# Mutating a minibinder against a MarR family regulator

Target, a MarR family transcriptional regulator from Actinomycetota: MTRKSRNAGSSHGGARSAGIRVRRVYDPPEPDDGARVLVDRLWPRGLSKSDAALAEWCKDAAPSSELRRWYGHQEELYDAFAERYREELAQEAAQSALERLRELAADGPLTLLTATKDVERSHVRVLLDLLREDS

Starting binder, 77 residues: QQQEEEEEEDEALANMDDIQIDYKVDLLAEDYLVENGLNPAEATPEEYLSLESERFKKRQKRILKRRRAELRRRRQQ

A model of the two together, with the target as the first chain:
Amino acid sequence: MTRKSRNAGSSHGGARSAGIRVRRVYDPPEPDDGARVLVDRLWPRGLSKSDAALAEWCKDAAPSSELRRWYGHQEELYDAFAERYREELAQEAAQSALERLRELAADGPLTLLTATKDVERSHVRVLLDLLREDS
Amino acid sequence: QQQEEEEEEDEALANMDDIQIDYKVDLLAEDYLVENGLNPAEATPEEYLSLESERFKKRQKRILKRRRAELRRRRQQ
């Protein structure tokens, strides 16, 4: 799905210019976060709903429990994990979640949130790359 | 068979870095929800938080304790 950029949002850094960014859910919310969306399957340990300040909890965009158990954050498996996660993202439920994320990004800034400490070897890196490929 | 499985698990725990241990603890939270009759895919933030009970915390502590014990055993060799 390609999002056309009209001038409607350009004066305030609309989706075309703002992009999508990633932050840890434990970092304090910032005014320019825009729509704050948790993309983990599990709720972050020790975090209240009010402190999270989420627009949405998008579990269907997260990898399956089976894939997470297999990956176990094993560095040698990351490339295979990313490939299998992209296959999961091609399925109907995940596609609906991706469409929702793209809608939010079109309305303003979108911040993807995760509890993981290693974003570069996480599902969120894969998700971000996938969303940016839709140009 | 059970003792071999515990020894293999202890070795695996000792091989994990801190991030991998966090990942395993997160997966245990999912298992704990299922054991208590909840579907992790449908659980609310409140349900997740209400099941972070002292029993689950004990399970977390036990995993970390086993890892530390195995690491100590390796250093004494």

The site combined basic side chains (Arg41, Arg45, Lys59, Arg68, Arg69, Lys117) with a hydrophobic patch (Leu42, Trp43, Trp57). The binder's helix 2 ran from target His73 past Arg68 to Leu42. The following loop met target Lys59, helix 3 covered the patch, and helix 4 passed target Arg45.

All structures and changes in binding were predicted, not measured. Each step began from the best design so far, and mutations were carried forward only where stated.

## Step 1: Q20Y

With Q20Y, predicted affinity fell. In helix 2, binder Gln20 had rested against target His73 and hydrogen-bonded to its backbone. The bulkier tyrosine may have been unable to reproduce that bond, but the variant could not be placed reliably on the target.

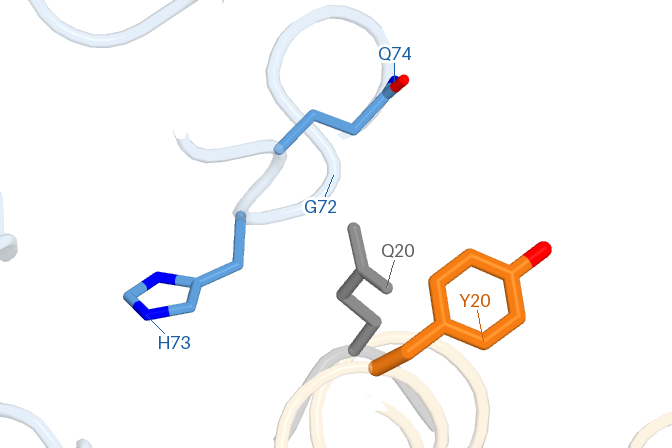
Q20Y beside target Gly72, His73 and Gln74, with the old side chain gray, the new one orange and target residues blue. Only one of the repeated predictions is pictured each time, with dashes for its possible hydrogen bonds; the discussion ignores those that don't recur across predictions.

## Step 2: Q20N and Y48H

Together, Q20N and Y48H came out behind in the prediction. Asparagine shortened the binder side chain that had reached target His73. Histidine replaced a helix 3 tyrosine that had covered the hydrophobic patch and bonded to the backbone of target Arg41. The modelled complex was uncertain, and this step could not separate the two effects.

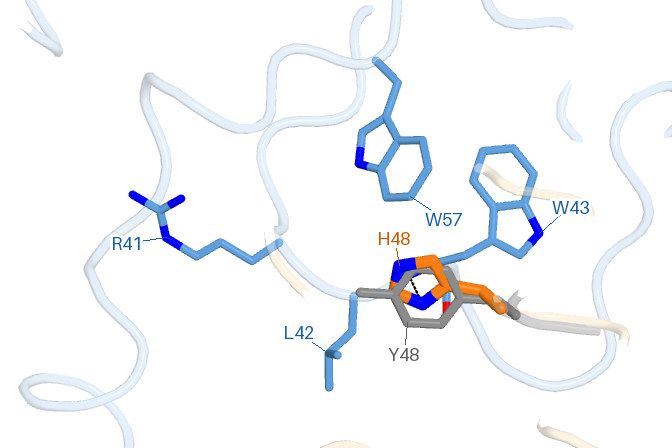
Y48H with target Arg41, Leu42, Trp43 and Trp57.

## Step 3: D26F

D26F was predicted to diminish binding. Binder Asp26, in helix 2, had touched target Leu42 and formed a salt bridge with Arg45. No dependable arrangement emerged for the variant, so lost charge pairing and added bulk remained only plausible causes.

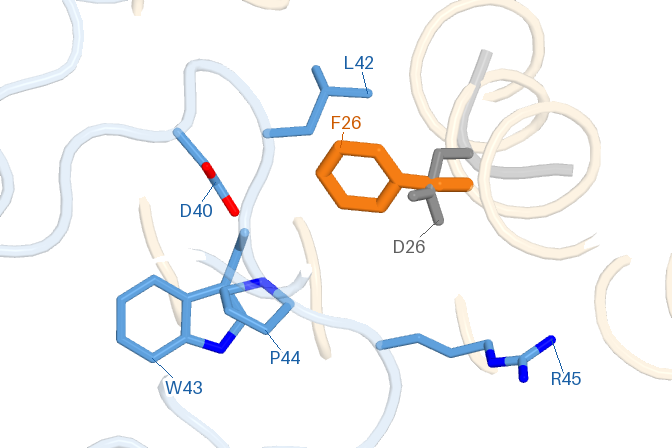
D26F near target Leu42, Trp43 and Arg45.

## Step 4: Y23N and P45S

Predicted affinity decreased sharply with Y23N and P45S. Binder Tyr23 had spread its ring across target Arg68, Tyr71, Gly72 and His73, while Pro45 in helix 3 had leaned on target Trp43 and Trp57. Small polar replacements probably gave up packing surface, although the variant's placement was unclear and neither mutation was tested alone.

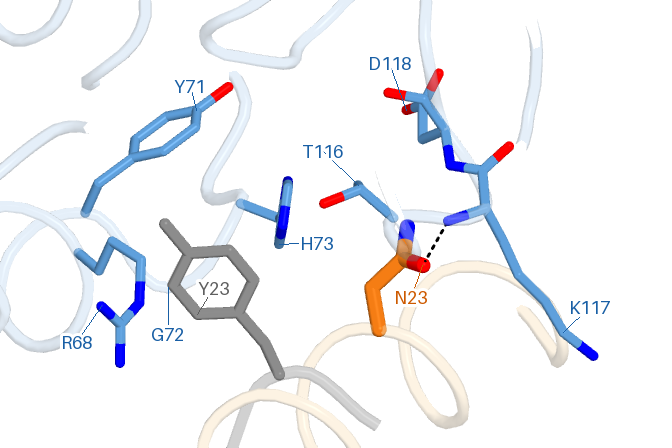
Y23N amid target residues including Arg68, Tyr71, Gly72 and His73.

## Step 5: V25Y and L27W

The pair V25Y and L27W was predicted to be damaging. On helix 2, Val25 had contacted target Arg45, and Leu27 had lain against target Arg68 and Arg69. Large aromatic rings may have crowded these arginines, but the model was too uncertain to show this.

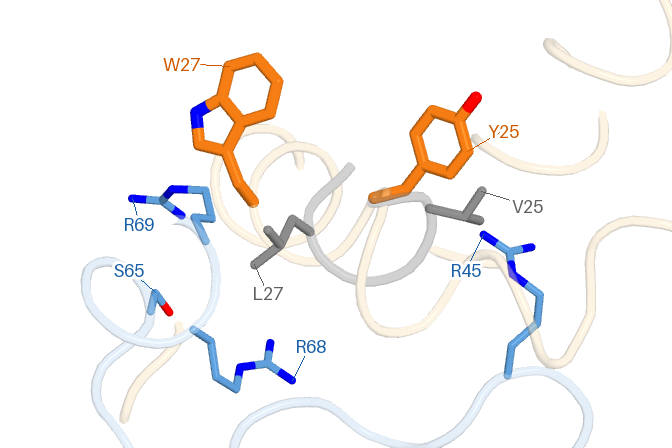
L27W and V25Y with target Arg45, Ser65, Arg68 and Arg69.

## Step 6: V25L and A41R

V25L with A41R left predicted affinity about level, and the pair was not kept. Binder Leu25 touched target Arg45 as valine had. In the binder's loop, the new arginine retained alanine's backbone hydrogen bond to target Lys59. It gained a salt bridge to target Asp60 but also approached the target's own Arg41, so attraction and repulsion may have cancelled.

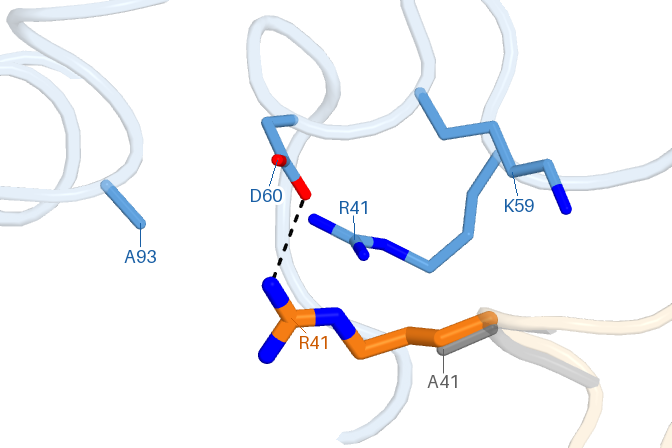
A41R beside target Arg41, Lys59 and Asp60.

## Step 7: V25K and E30D

V25K and E30D came out far behind in the prediction. Binder Glu30 had contacted target Leu42, hydrogen-bonded to Ser65 and paired with Arg68. Aspartate, one methylene shorter, may have fallen short of these partners, while Lys25 put a positive charge where valine had met target Arg45. Without a trustworthy complex, either could have been responsible.

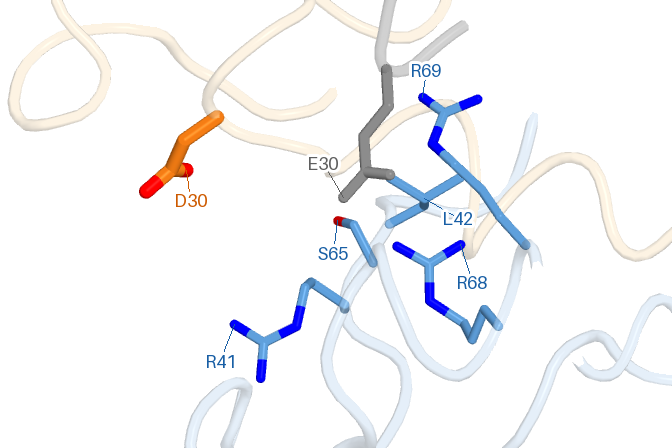
E30D, overlaid on the earlier design's pose, near target Leu42, Ser65 and Arg68.

## Step 8: Y48H

With Y48H alone, predicted affinity rose, giving a new best design so far. Binder His48 kept tyrosine's contacts with target Leu42, Trp43 and Trp57, but its hydrogen bond went to the backbone of Trp43 instead of Arg41. The smaller ring apparently suited the patch while finding a better-placed polar partner. This also pointed to Q20N as the likely liability in step 2.

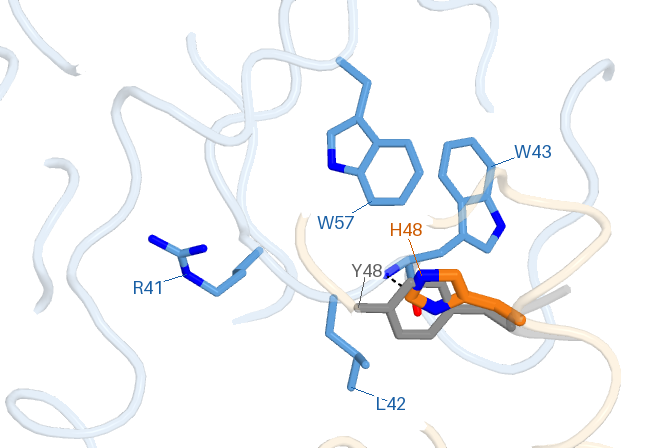
Y48H among target Arg41, Leu42, Trp43 and Trp57.

## Step 9: A41M and K57R

A41M and K57R were predicted to boost binding, and both were carried forward. Binder Met41 preserved the backbone bond to target Lys59 and laid its long, uncharged side chain along target Arg41, Lys59 and Asp60.

In helix 4, Lys57 had made no lasting contact, whereas Arg57 lay against target Arg45 despite their like charges. Binder Lys61 also neared Arg45, binder Glu30 gained a salt bridge to target Arg41, and binder Glu52 lost its bond to the target Gly46 backbone. Added packing may have outweighed the repulsion, but the credit could not be divided.

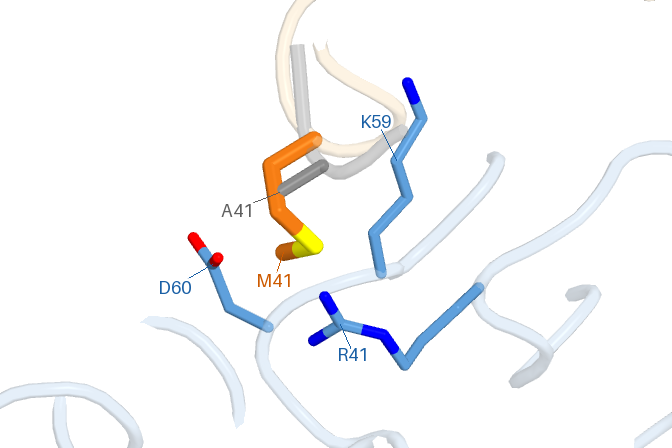
A41M with target Arg41, Lys59 and Asp60.

## Step 10: L49Q

L49Q was predicted to be tolerated, with no gain, and was not retained. Binder Leu49 in helix 3 had rested on target Trp43. Glutamine kept that contact and added hydrogen bonds to Trp43 and the backbones of target Pro44 and Leu47, while binder Pro45 reached target Lys49. The new bonds may only have repaid the cost of taking an amide out of water.

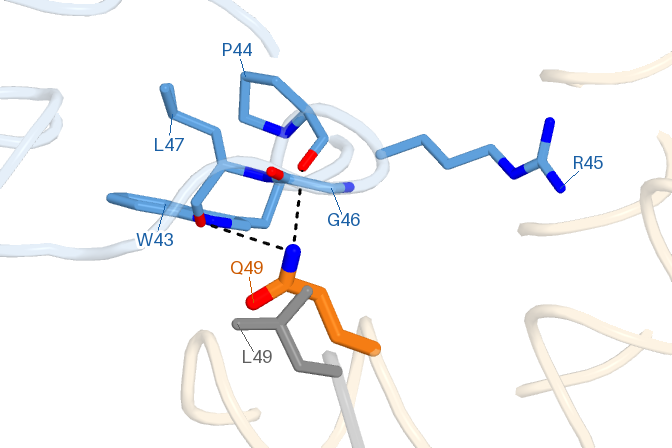
L49Q beside the target loop from Trp43 to Leu47.

## Step 11: A29V and E42K

After A29V and E42K, predicted affinity increased, and both joined the best design so far. In helix 2, Ala29 had lacked a stable contact, but Val29 reached target Leu42. Binder position 42 only grazed target Lys59 with either charge. Binder Leu27 and Pro45 picked up target Ser65 and Lys49, respectively, while binder Glu30 lost its bridge to target Arg41 and binder Lys61 no longer sat near target Arg45. Valine's hydrophobic contact was a plausible explanation, though it was never isolated.

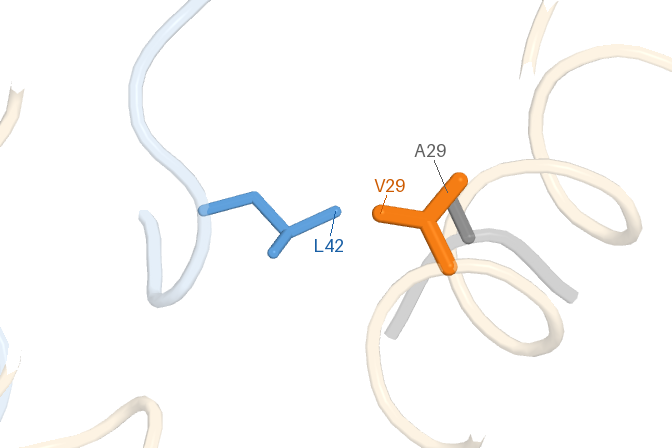
A29V next to target Leu42.

## Step 12: M41I

M41I came out behind in the prediction. Binder Ile41 held the backbone bond to target Lys59 and still touched target Arg41, but lost methionine's packing against Lys59 and Asp60. A shorter, branched side chain seemed less able to follow this surface, suggesting that reach mattered as well as hydrophobicity.

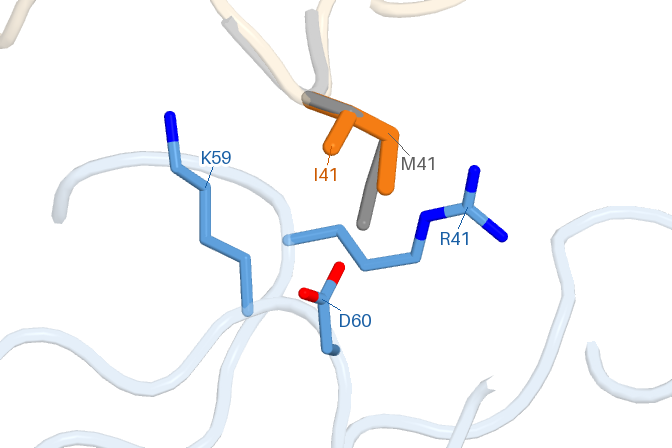
M41I near target Arg41, Lys59 and Asp60.

## Step 13: K58D

K58D made little difference to predicted affinity and was set aside. Binder Lys58 in helix 4 had had no regular partner on the target. Asp58 formed a salt bridge with target Arg45, and binder Glu54 also packed and paired with that arginine. Such ion pairs may have yielded little because water competed for the charges.

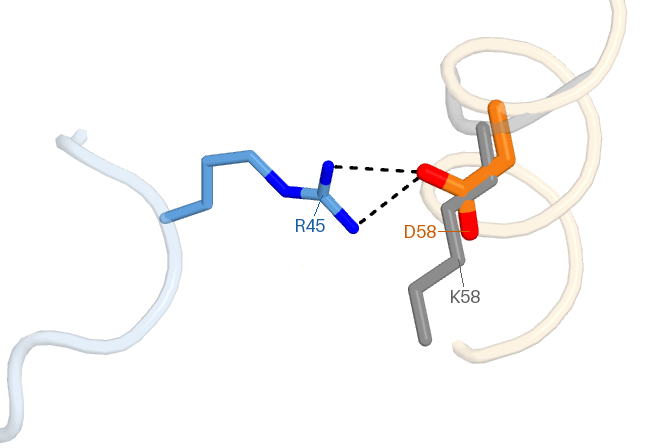
K58D with target Arg45.

## Step 14: H48Y

The reversion H48Y was predicted to diminish binding. Binder Tyr48 still covered the hydrophobic patch, but its hydrogen bond returned from the target Trp43 backbone to that of Arg41. Binder Ile19, Leu27 and Pro45 lost contact with target Lys117, Ser65 and Lys49, respectively. Histidine was thus preferred in two backgrounds, perhaps because it let the whole binder sit more snugly.

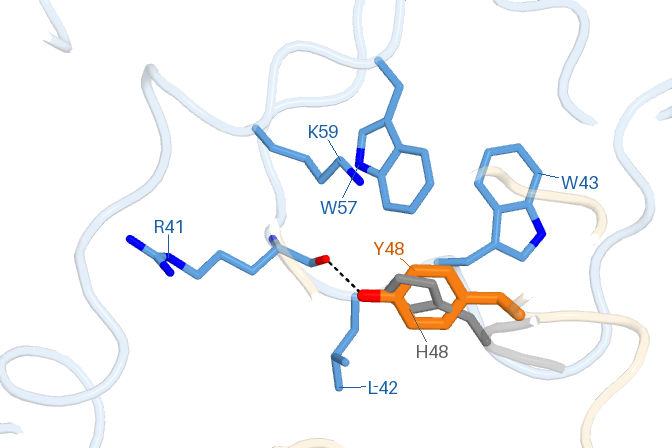
H48Y beside target Arg41, Leu42, Trp43 and Trp57.

## Step 15: P45A

With P45A, predicted affinity held roughly steady, so proline stayed. Binder Ala45 kept contact with target Trp43 and Lys49 but not Trp57, and binder Leu49 gained contact with target Arg45. The proline ring therefore seemed dispensable in this background.

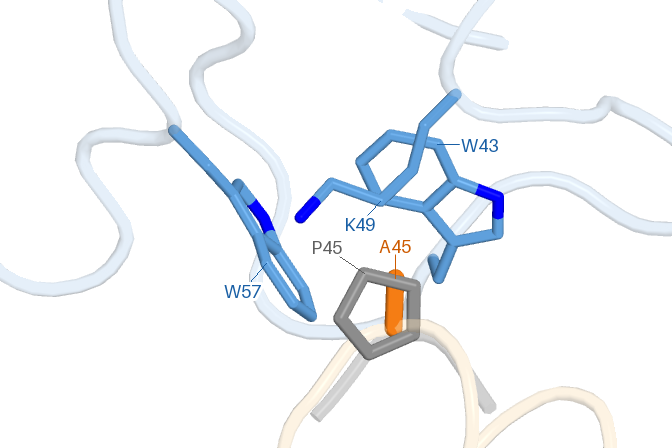
P45A with target Trp43, Lys49 and Trp57.

## Step 16: L27R and E30Y

L27R with E30Y was predicted to be severely damaging. Binder Leu27 had fitted against target Ser65, Arg68 and Arg69, and binder Glu30 had bonded to the first two. The pair added a positive charge and removed a negative one beside these arginines. An electrostatic mismatch was a reasonable inference, though the variant's position on the target was unresolved.

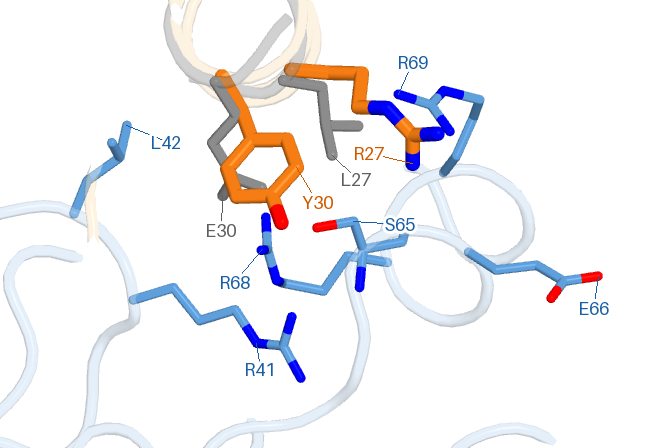
E30Y and L27R, overlaid on the earlier design's pose, near target Leu42, Ser65, Arg68 and Arg69.

## Step 17: L33R

With L33R, predicted affinity fell steeply. Both leucine and arginine at this helix 2 position only brushed target Leu42, so direct contacts did not explain the size of the loss. Binder Val29 lost target Leu42, however, and binder Ile19 lost target Lys117. Leu33 may have supported the binder's own fold and thereby positioned the helix.

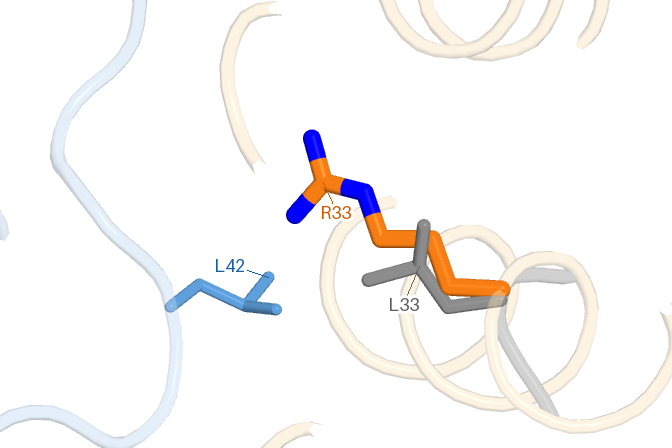
L33R near target Leu42.

## Step 18: L49E

For L49E, predicted affinity decreased. Binder Glu49 still touched target Trp43 and added a hydrogen bond to the Gly46 backbone, while binder Glu54 gained contact with target Arg45. Because the similarly shaped glutamine had been tolerated, the likely cost was partly burying a charge beside the tryptophan.

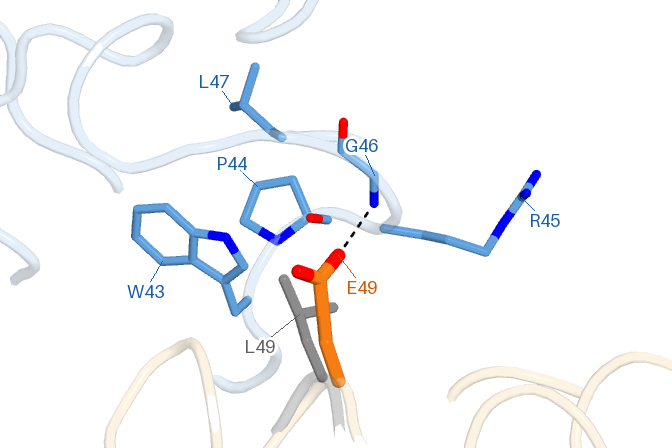
L49E alongside target Trp43, Pro44, Arg45, Gly46 and Leu47.

## Step 19: R57Y

R57Y was predicted to be advantageous and was kept. Binder Tyr57 maintained the contact with target Arg45 without arginine's like charge, and aromatic rings generally pair well with cations. Around that same target arginine, binder His48 gained a backbone hydrogen bond, Leu49 a packing contact and Glu54 a salt bridge, although binder Pro45 lost target Lys49. Removing the repulsion may have let Arg45 settle against the binder.

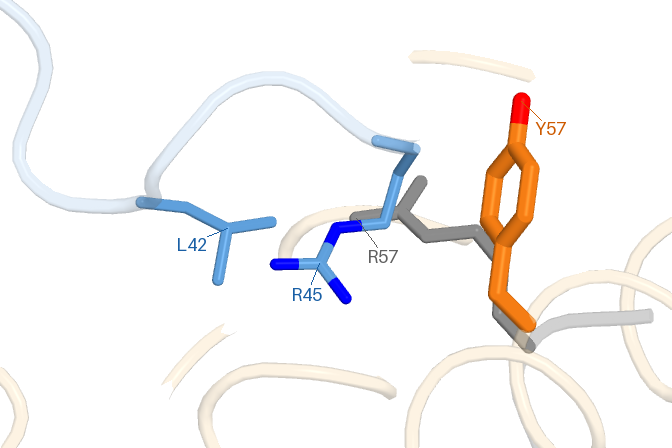
R57Y with target Leu42 and Arg45.

## The final design

The best design overall: QQQEEEEEEDEALANMDDIQIDYKVDLLVEDYLVENGLNPMKATPEEHLSLESERFYKRQKRILKRRRAELRRRRQQ

It carried A29V, A41M, E42K, Y48H and K57Y, the last by way of arginine. It came out far ahead of the start in the prediction, with a confidently modelled interface.

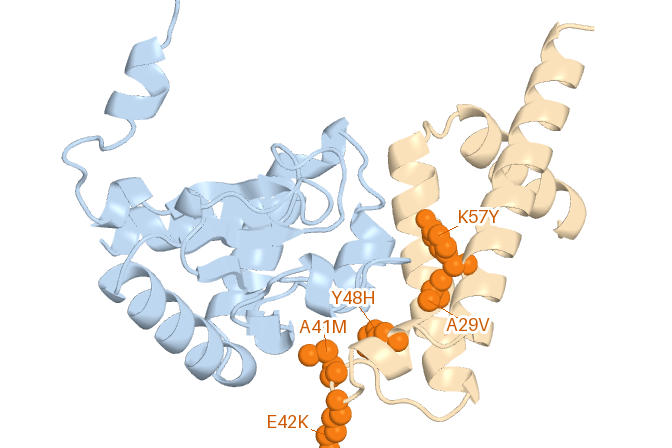
The final complex, with the target pale blue, the binder pale orange and side chains that differ from the start as orange spheres.

## What this target wants from a binder

Along helix 2, the predictions favored keeping Gln20 and Tyr23 against the target's His73 region, and acidic Asp26 and Glu30 toward its arginines. Aliphatic side chains suited binder positions 27, 29 and 33. The evidence for positions 23, 27, 29 and 30 came only from paired mutations. Binder Asp22 and Asp31 formed salt bridges with target Lys117 and Arg69 but were never varied.

Elsewhere on the binder, the predictions favored a long, flexible methionine at 41, in a loop whose backbone bonded to target Lys59. They preferred histidine at 48 over the hydrophobic patch, an uncharged residue at 49 beside target Trp43, and tyrosine at 57 against target Arg45. Either proline or alanine served at 45.

The predictions argued against tyrosine at binder positions 20 or 48, phenylalanine at 26, arginine at 33, isoleucine at 41 and glutamate at 49. Extra hydrogen bonds or salt bridges did not by themselves raise predicted affinity, even on this basic surface. The gains came with side chains that fitted its shape while the main polar anchors stayed in place.